# Side-chain replacements in a minibinder against a putative zinc-binding protein

The target is a putative zinc-binding protein from Pseudodesulfovibrio.

Target sequence: MAGDPKFAKLIFSCSGCADVGEIADQTARRLTRDGVGRMFCLASMAAGIEKKIKIAQDADKVLVMDGCPLDCASKTLAAADIPWTARLRMTDQGFDKGESPATPERIDLAADIARKAFES

Starting minibinder sequence: GLNMSLSEMRTKSMELISKVLFAYQDDKLDEVAYDYKQELKKIKTLKELKKFLKRALKFIEKLVKKSPIHKDKFEEFKEFAERVINN

The predicted pose of the binder on its target:
């Protein structure tokens, strides 16, 4: 147990349909490009793709980011028995649904928040 | 020397390997990274780790030669892996 290889910091986001969901999605992609974690496919969890679920269940850290209080990403992971180590909802971070276009400035701010949440 | 325990070397190996493989954002490379993690969990000796790292270096070097966009991340892994192998 002590000294087991640490491997995966996985990131799941809402589908990005709403503006705050787009912020969550673009933040996940940004953190992936920056090497903070690897954005994983939320749809494959819902579709029951066994190998991908197994990989997600074995992750060392999981960040899940929802756009709004519907918590679709969090609920999707819970249904697949994938625990998270950090969870964010964009509407809890000062981004109001319908009023928060996913500008570079908002994505920069959300990425800062998410990076800090992931680092514990 | 490296001044690292076997456990620390295994963890660093996985960290550097996944940094390269995840950068490609490719489902099949994600599976390779997962398989490497499962292998590393079973490694109990430095001899086994060296053998694993030689194999991982060969695979990832071939990947980077074909798709060199993340060569900088590979060089970081290569430098560490070679220090372990030559230890």

Every structure and outcome here comes from a structure prediction model, and nothing has been measured in the laboratory.

## The margins of the interface

The first mutant, Q38R, scores below the starting design. Gln38, in the binder's helix 2, only grazes the target's Asp58. An arginine might be expected to pair with that carboxylate, but the model cannot place the mutant reliably, and so slight an original contact does not explain why. The starting sequence remains the working design.

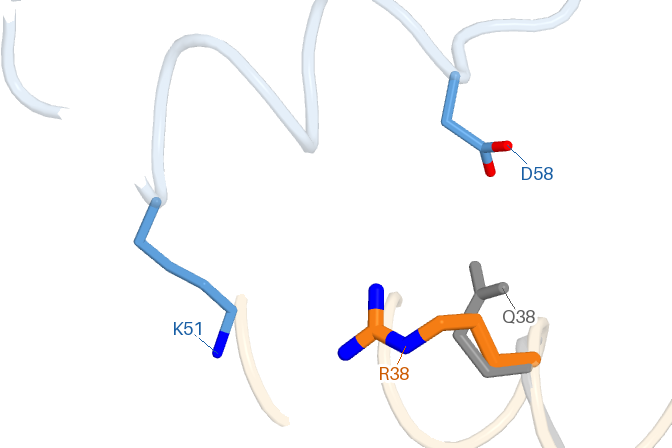
Q38R laid onto the earlier design's pose, with the old side chain in gray, the new one in orange and the target's Lys51 and Asp58 in blue. Dashes in these pictures mark polar contacts in a single prediction; a bond that most other predictions lack is treated as absent in the text.

With S7D, in helix 1, the modelled interface improves. Ser7 lies against the target's Gly3 and hydrogen bonds to its backbone, whereas Asp7 merely brushes the target's Ala2. Elsewhere, the binder's Tyr34 gains contact with the target's Phe7 as Ser18 loses it, and the binder's Lys37 and Lys41 give up salt bridges to the target's Asp60 and Asp58, respectively. The benefit may come from a small shift in how the binder sits, since the aspartate's own contacts do not account for it. S7D enters the working design.

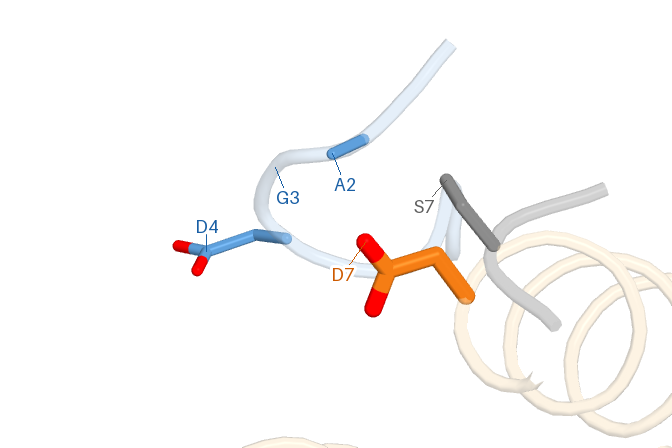
S7D beside the target's Ala2, Gly3 and Asp4.

## Helix 2 and the positions around it

Y34N ranks far lower than the working design. The ring of Tyr34, in helix 2, rests against the target's Phe7, Lys51, Ile55 and Asp58, bridging a loop and a helix. With asparagine there, the binder has no dependable placement, probably because a short polar amide cannot cover this broad, partly hydrophobic surface.

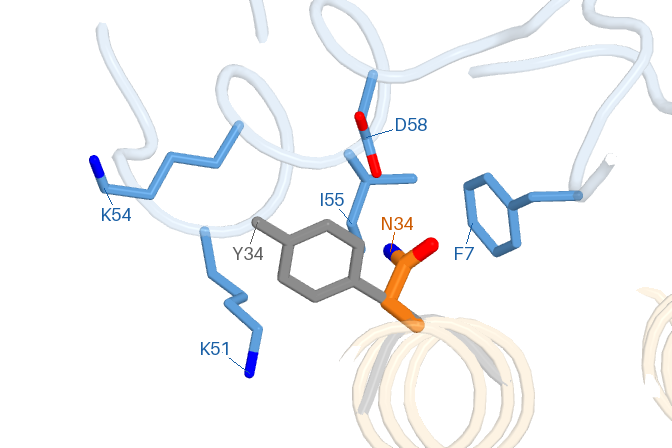
Y34N laid onto the earlier design's pose, among the target's Phe7, Lys51, Ile55 and Asp58.

The pair E31D and D35E is predicted to bind much worse. Both positions are in helix 2 and face the target's Lys51, which Glu31 leans against and Asp35 holds in a salt bridge. The charges are preserved, yet the modelled complex becomes uncertain. Side-chain length may therefore matter here, although this mutant cannot show at which position.

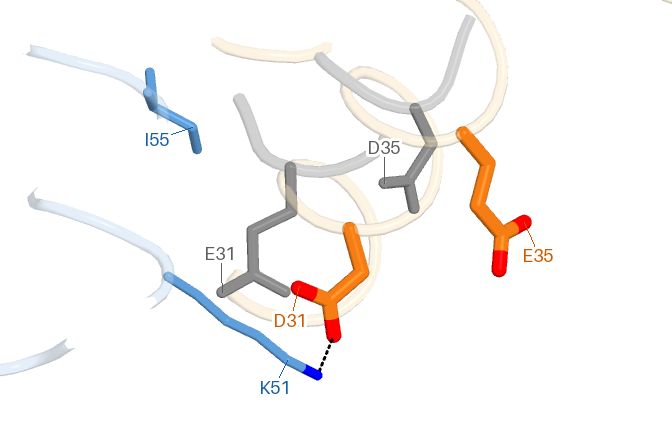
E31D and D35E near the target's Lys51 and Ile55.

Combining D26M with Y34K makes the modelled interface deteriorate sharply, leaving no trustworthy arrangement of the two proteins. Asp26, in a binder loop, has only a glancing contact with the target's Arg38. Lysine at 34 removes the aromatic ring and brings a positive charge near the target's Lys51. That is the likelier cause, given Y34N, but the two replacements are not separated.

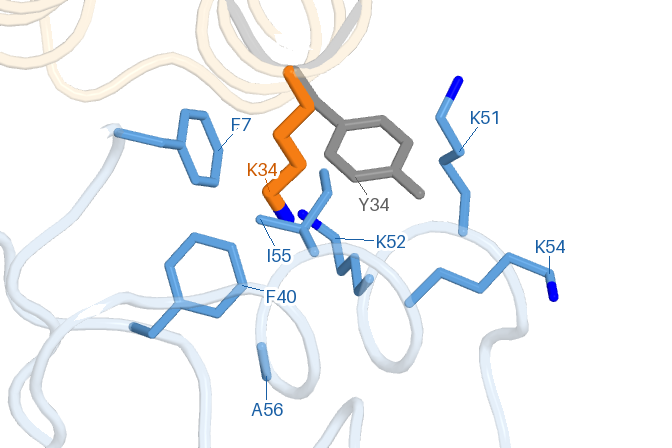
Y34K laid onto the earlier design's pose, with the target's Phe7, Lys51, Lys54 and Ile55.

E8K with T11W, both in helix 1, scores far below the working design. The binder's Glu8 has no consistent partner on the target, and Thr11 just reaches the target's Pro5. A bulky indole could crowd that loop, or the charge reversal could disturb the helix, but the mutant is placed too uncertainly to tell.

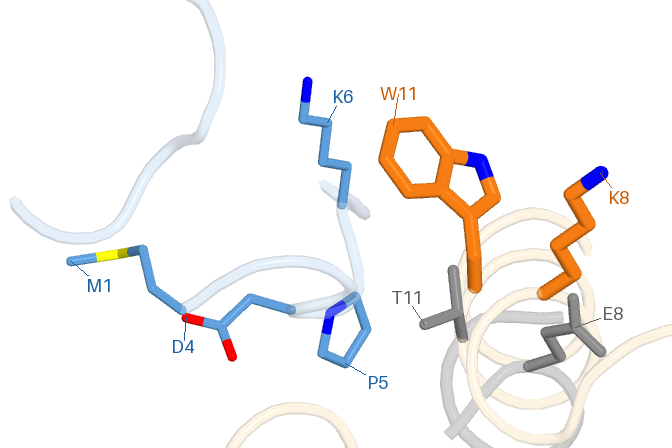
T11W and E8K by the target's Asp4, Pro5 and Lys6.

The mutant carrying R10L and Q38V ranks about level with the working design and is not adopted. Arg10, in helix 1, lightly touches the target's Gly3 and Pro5, while Gln38 at this stage hydrogen bonds to the target's Asp58. Neither hydrophobic substitute keeps a regular contact, and the binder's Lys37 no longer rests against Asp58. These interactions appear dispensable in this setting.

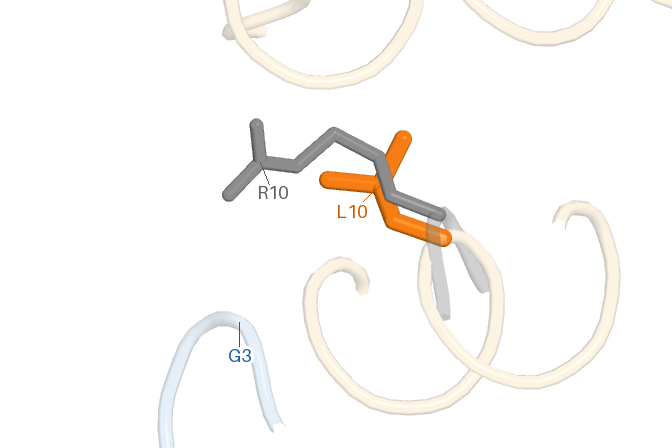
R10L near the target's Gly3.

K37R is predicted to weaken binding greatly. Lys37, in helix 2, lies along the target's Phe7 and Asp58 and forms a salt bridge with the latter. Arginine keeps the charge, yet the model loses confidence in the complex. Positive charge alone is evidently insufficient, and the broad, strongly polar guanidinium group may fit poorly beside the phenyl ring.

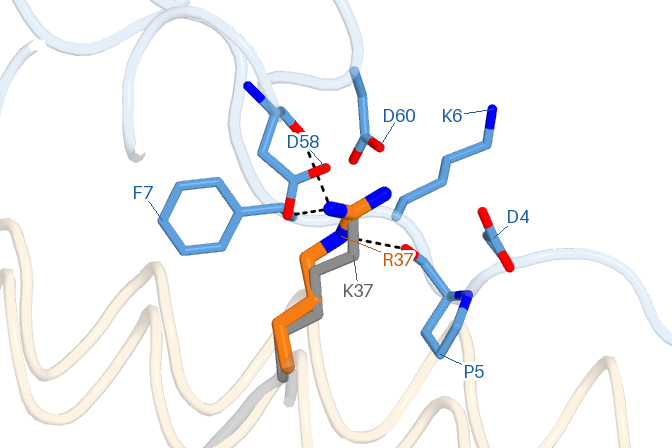
K37R with the target's Pro5, Phe7, Asp58 and Asp60.

Q25K together with Y34N ranks much lower, again without a reliable bound position. Gln25, in the binder's loop, ordinarily sits against the target's Thr32. Because Y34N alone causes a large decline, the result shows only that Lys25 does not compensate for the missing ring.

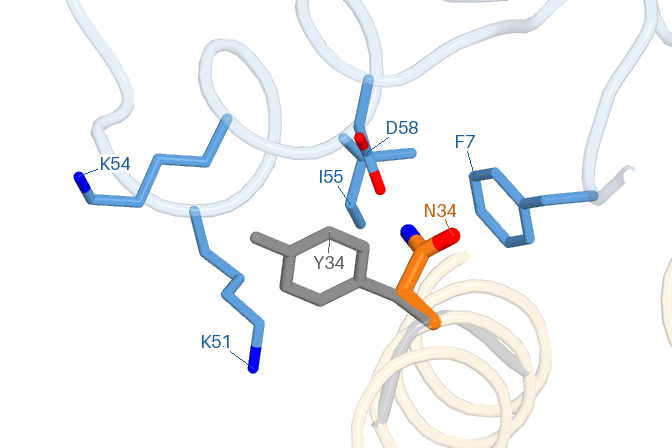
Y34N laid onto the earlier design's pose, facing the target's Phe7, Lys51, Ile55 and Asp58.

Under D30E the modelled interface deteriorates severely. Asp30, in helix 2, forms a salt bridge with the target's Arg38 and nestles against its Phe40. One extra methylene is enough to leave the binder's placement in doubt, which suggests that the site suits a carboxylate held close to the helix. The working design still carries only S7D.

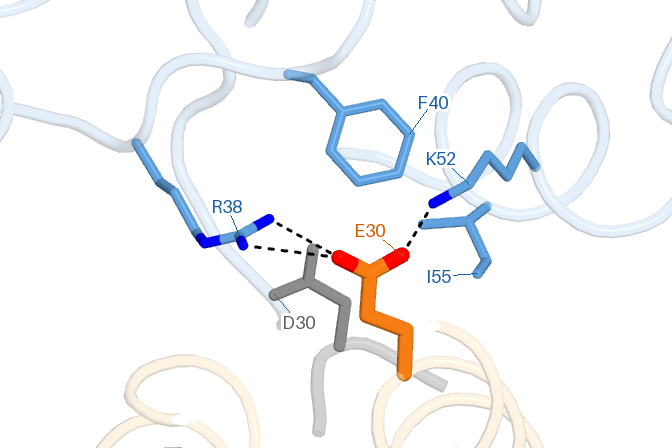
D30E among the target's Arg38, Phe40, Lys52 and Ile55.

## Around the target's Pro5 and Phe7

M14L combined with E31D scores above the working design. In helix 1, Met14 contacts the target's Pro5 and Phe7, and leucine retains only Phe7. In helix 2, Asp31 stays against the target's Lys51 and adds a salt bridge to Lys52, which also gains a backbone hydrogen bond with the binder's Asp27. The binder's Ser18 trades a hydrogen bond to the backbone of Phe7 for packing contact, and Gln38 loses its bond to the target's Asp58.

Closer engagement of Lys52 is a plausible source of the gain, though neither replacement is tested alone. Since Asp31 is tolerated here, D35E becomes the stronger suspect in the earlier acidic pair. Both M14L and E31D are carried forward.

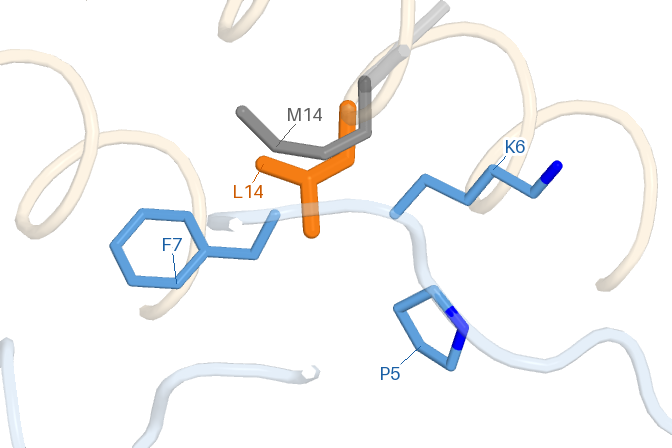
M14L beside the target's Pro5, Lys6 and Phe7.

K37W is predicted to bind far better. Tryptophan gives up the lysine's salt bridge to the target's Asp58, but still lies against Asp58 and Phe7, extends to Pro5 and hydrogen bonds to that proline's backbone. The binder's Arg10 now pairs with the target's Asp4 and rests on Pro5, and Asp7 settles against Gly3. In exchange, the binder's Leu14 and Ser18 lose contact with Phe7, and Tyr34 with the target's Lys54.

A rigid indole offers a flat face to proline and phenylalanine rings, along with an NH group for a backbone carbonyl. Taken with K37R, this suggests that the site rewards nonpolar surface and fit more than charge. Trp37 joins the working design.

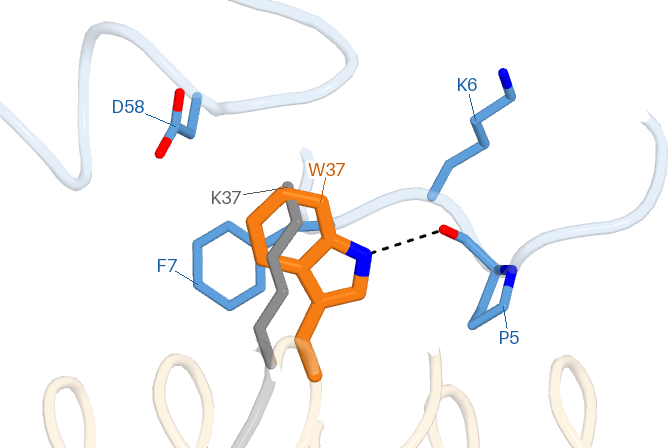
K37W with the target's Pro5, Lys6, Phe7 and Asp58.

R10K ranks lower than this new working design. Lysine preserves the contact with the target's Pro5 but loses the salt bridge to Asp4, perhaps because it lacks arginine's reach and forked hydrogen-bonding tip. Arg10 seemed expendable when it only skimmed the target, so its value appears to depend on the neighbouring contacts.

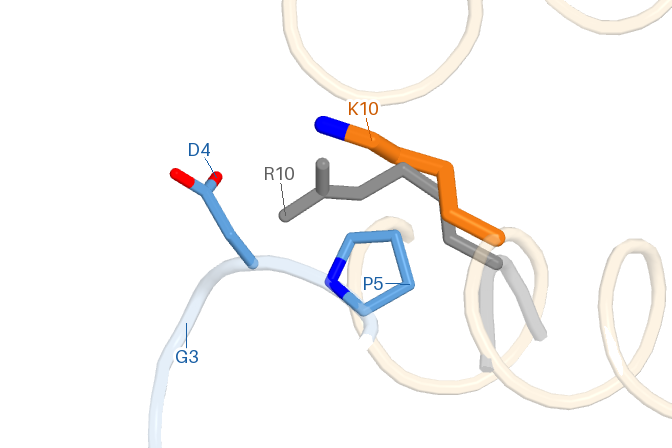
R10K next to the target's Gly3, Asp4 and Pro5.

F22R is predicted to weaken binding substantially. Phe22, in helix 1, covers the target's Phe7, Ala8 and Arg38. Arginine still reaches Ala8 and Arg38 but loses Phe7, and the binder's Asp30 stops packing against Arg38. Loss of the ring-to-ring contact is a likely cause, possibly compounded by placing two positive charges together.

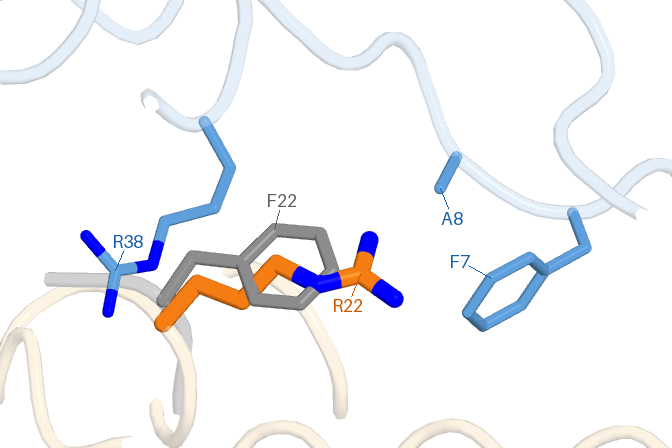
F22R facing the target's Phe7, Ala8 and Arg38.

## The rim and the aromatic contacts

The double mutant D7N and Q38Y scores far below the working design, and its docking is uncertain. The binder's Asp7 sits against the target's Gly3, while Gln38 makes only faint contact with the target's Asp58. One replacement removes a charge and the other adds bulk at the rim, but these modest contacts do not reveal which matters.

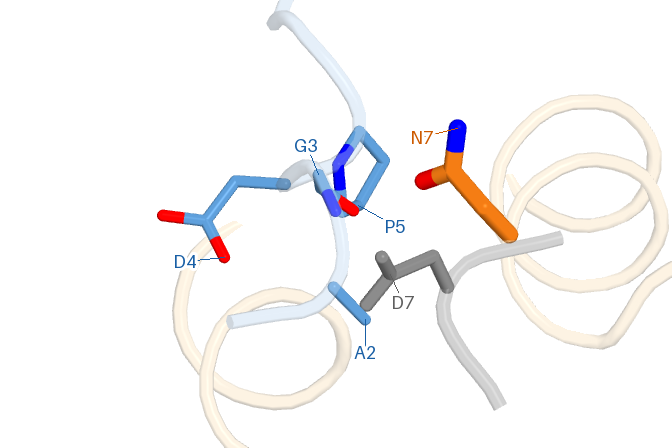
D7N near the target's Ala2, Gly3, Asp4 and Pro5.

D27S with Y34L ranks far lower, with no convincing bound arrangement. Asp27, in helix 2, engages the target's Lys52 through packing, a salt bridge and a backbone hydrogen bond. Tyr34 by now adds a hydrogen bond with the target's Asp58 to its broad contact surface. Serine cannot supply the charge, and leucine has neither ring nor hydroxyl, so either loss or both could be responsible.

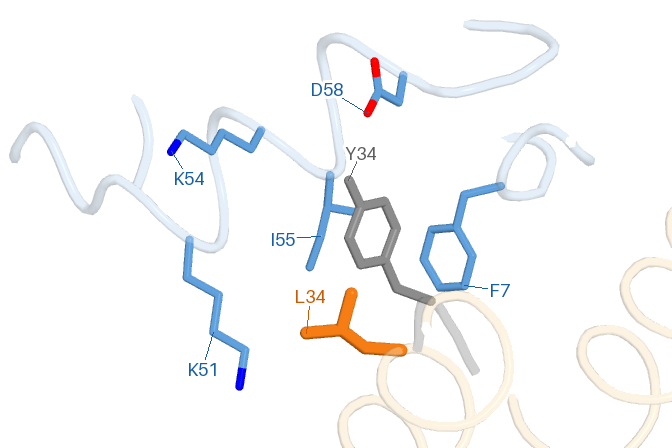
Y34L among the target's Phe7, Lys51, Ile55 and Asp58.

Q38R, applied to the present working design, leaves the modelled interface essentially unchanged and is not kept. Where glutamine grazes the target's Asp58, arginine finds no lasting partner. The same replacement scores below the starting design, so the interface may now be better able to tolerate changes at its edge.

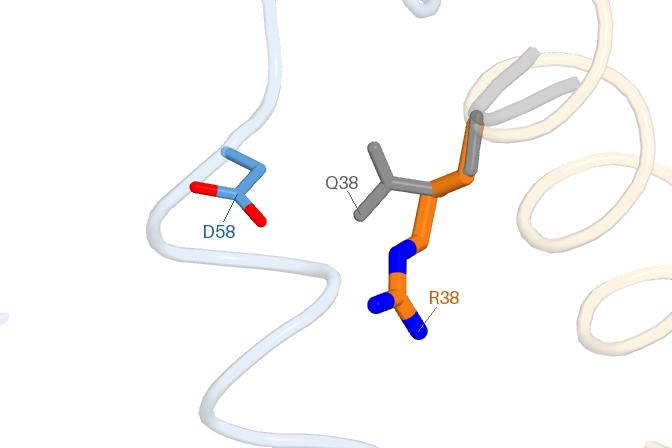
Q38R close to the target's Asp58.

D7K is predicted to bind worse. Lysine touches the target's Gly3 just as aspartate does, but the binder's Arg10 loses its contact with the target's Pro5. An acid one helical turn from Arg10 may help to position it, whereas a lysine would repel it.

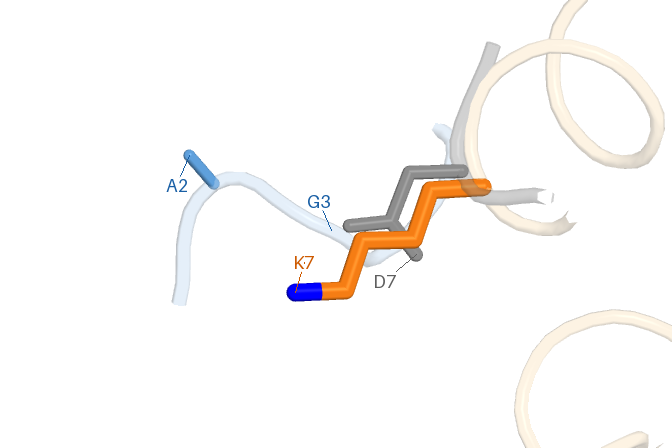
D7K beside the target's Ala2 and Gly3.

With F22V, the modelled interface deteriorates markedly. Valine keeps contact with the target's Arg38 but falls short of its Phe7 and Ala8. The binder's Asp30 again stops packing against Arg38, and a new contact between Asp7 and the target's Ala2 does not compensate. Arginine and valine both lose Phe7, which suggests that neither length nor hydrophobicity alone substitutes for the ring.

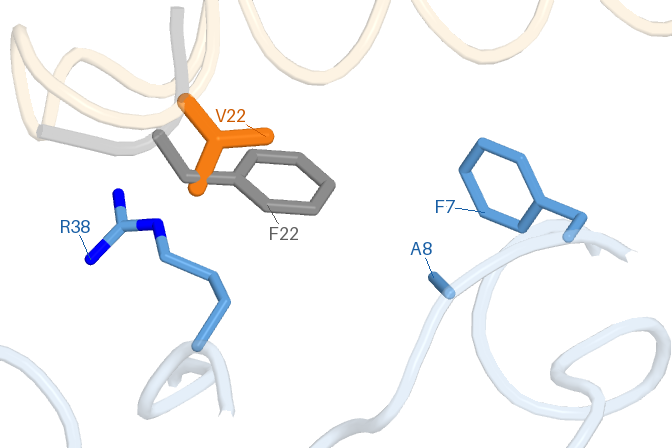
F22V with the target's Phe7, Ala8 and Arg38.

## What the target wants from a binder

The best design carries S7D, M14L, E31D and K37W. It ranks far higher than the starting design, and its interface is predicted with confidence.

Final minibinder sequence: GLNMSLDEMRTKSLELISKVLFAYQDDKLDDVAYDYWQELKKIKTLKELKKFLKRALKFIEKLVKKSPIHKDKFEEFKEFAERVINN

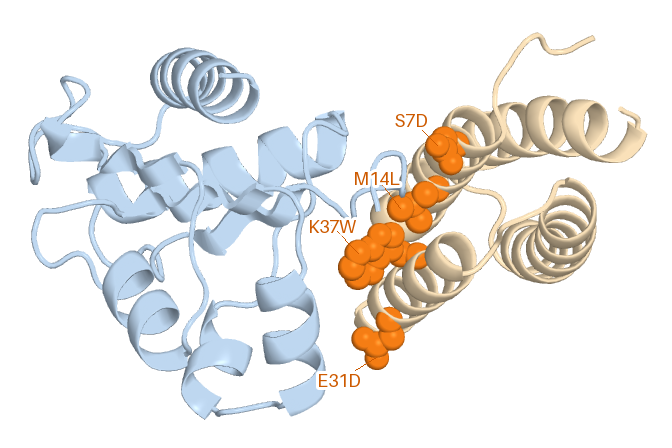
The whole final complex, with the target in pale blue, the binder in pale orange and the side chains that differ from the start as orange spheres.

The predictions favor aromatic side chains around the target's Phe7. The binder's Phe22 extends from there to the target's Ala8 and Arg38, Tyr34 to Lys51, Ile55 and Asp58, and Trp37 to Pro5 and Asp58. Leu14 adds a nonpolar contact with Pro5, although its separate contribution is unknown.

Beside these rings, the predictions favor short acids facing the target's basic residues. The binder's Asp30 pairs with Arg38, Asp27 and Asp31 with Lys52, and Asp35 with Lys51, with only Asp30 tested in isolation. On helix 1, they favor arginine at 10 to reach the target's Asp4, and aspartate over serine or lysine at 7. No replacement tried at binder position 38 offers a gain.

The changes to avoid, on this computed evidence, are removing the ring at 22 or 34, lengthening the acid at 30 and probably at 35, and placing arginine at 37 or lysine at 10. Keeping the same charge is no guarantee of a safe replacement, because this surface appears to select for side-chain shape and reach as well.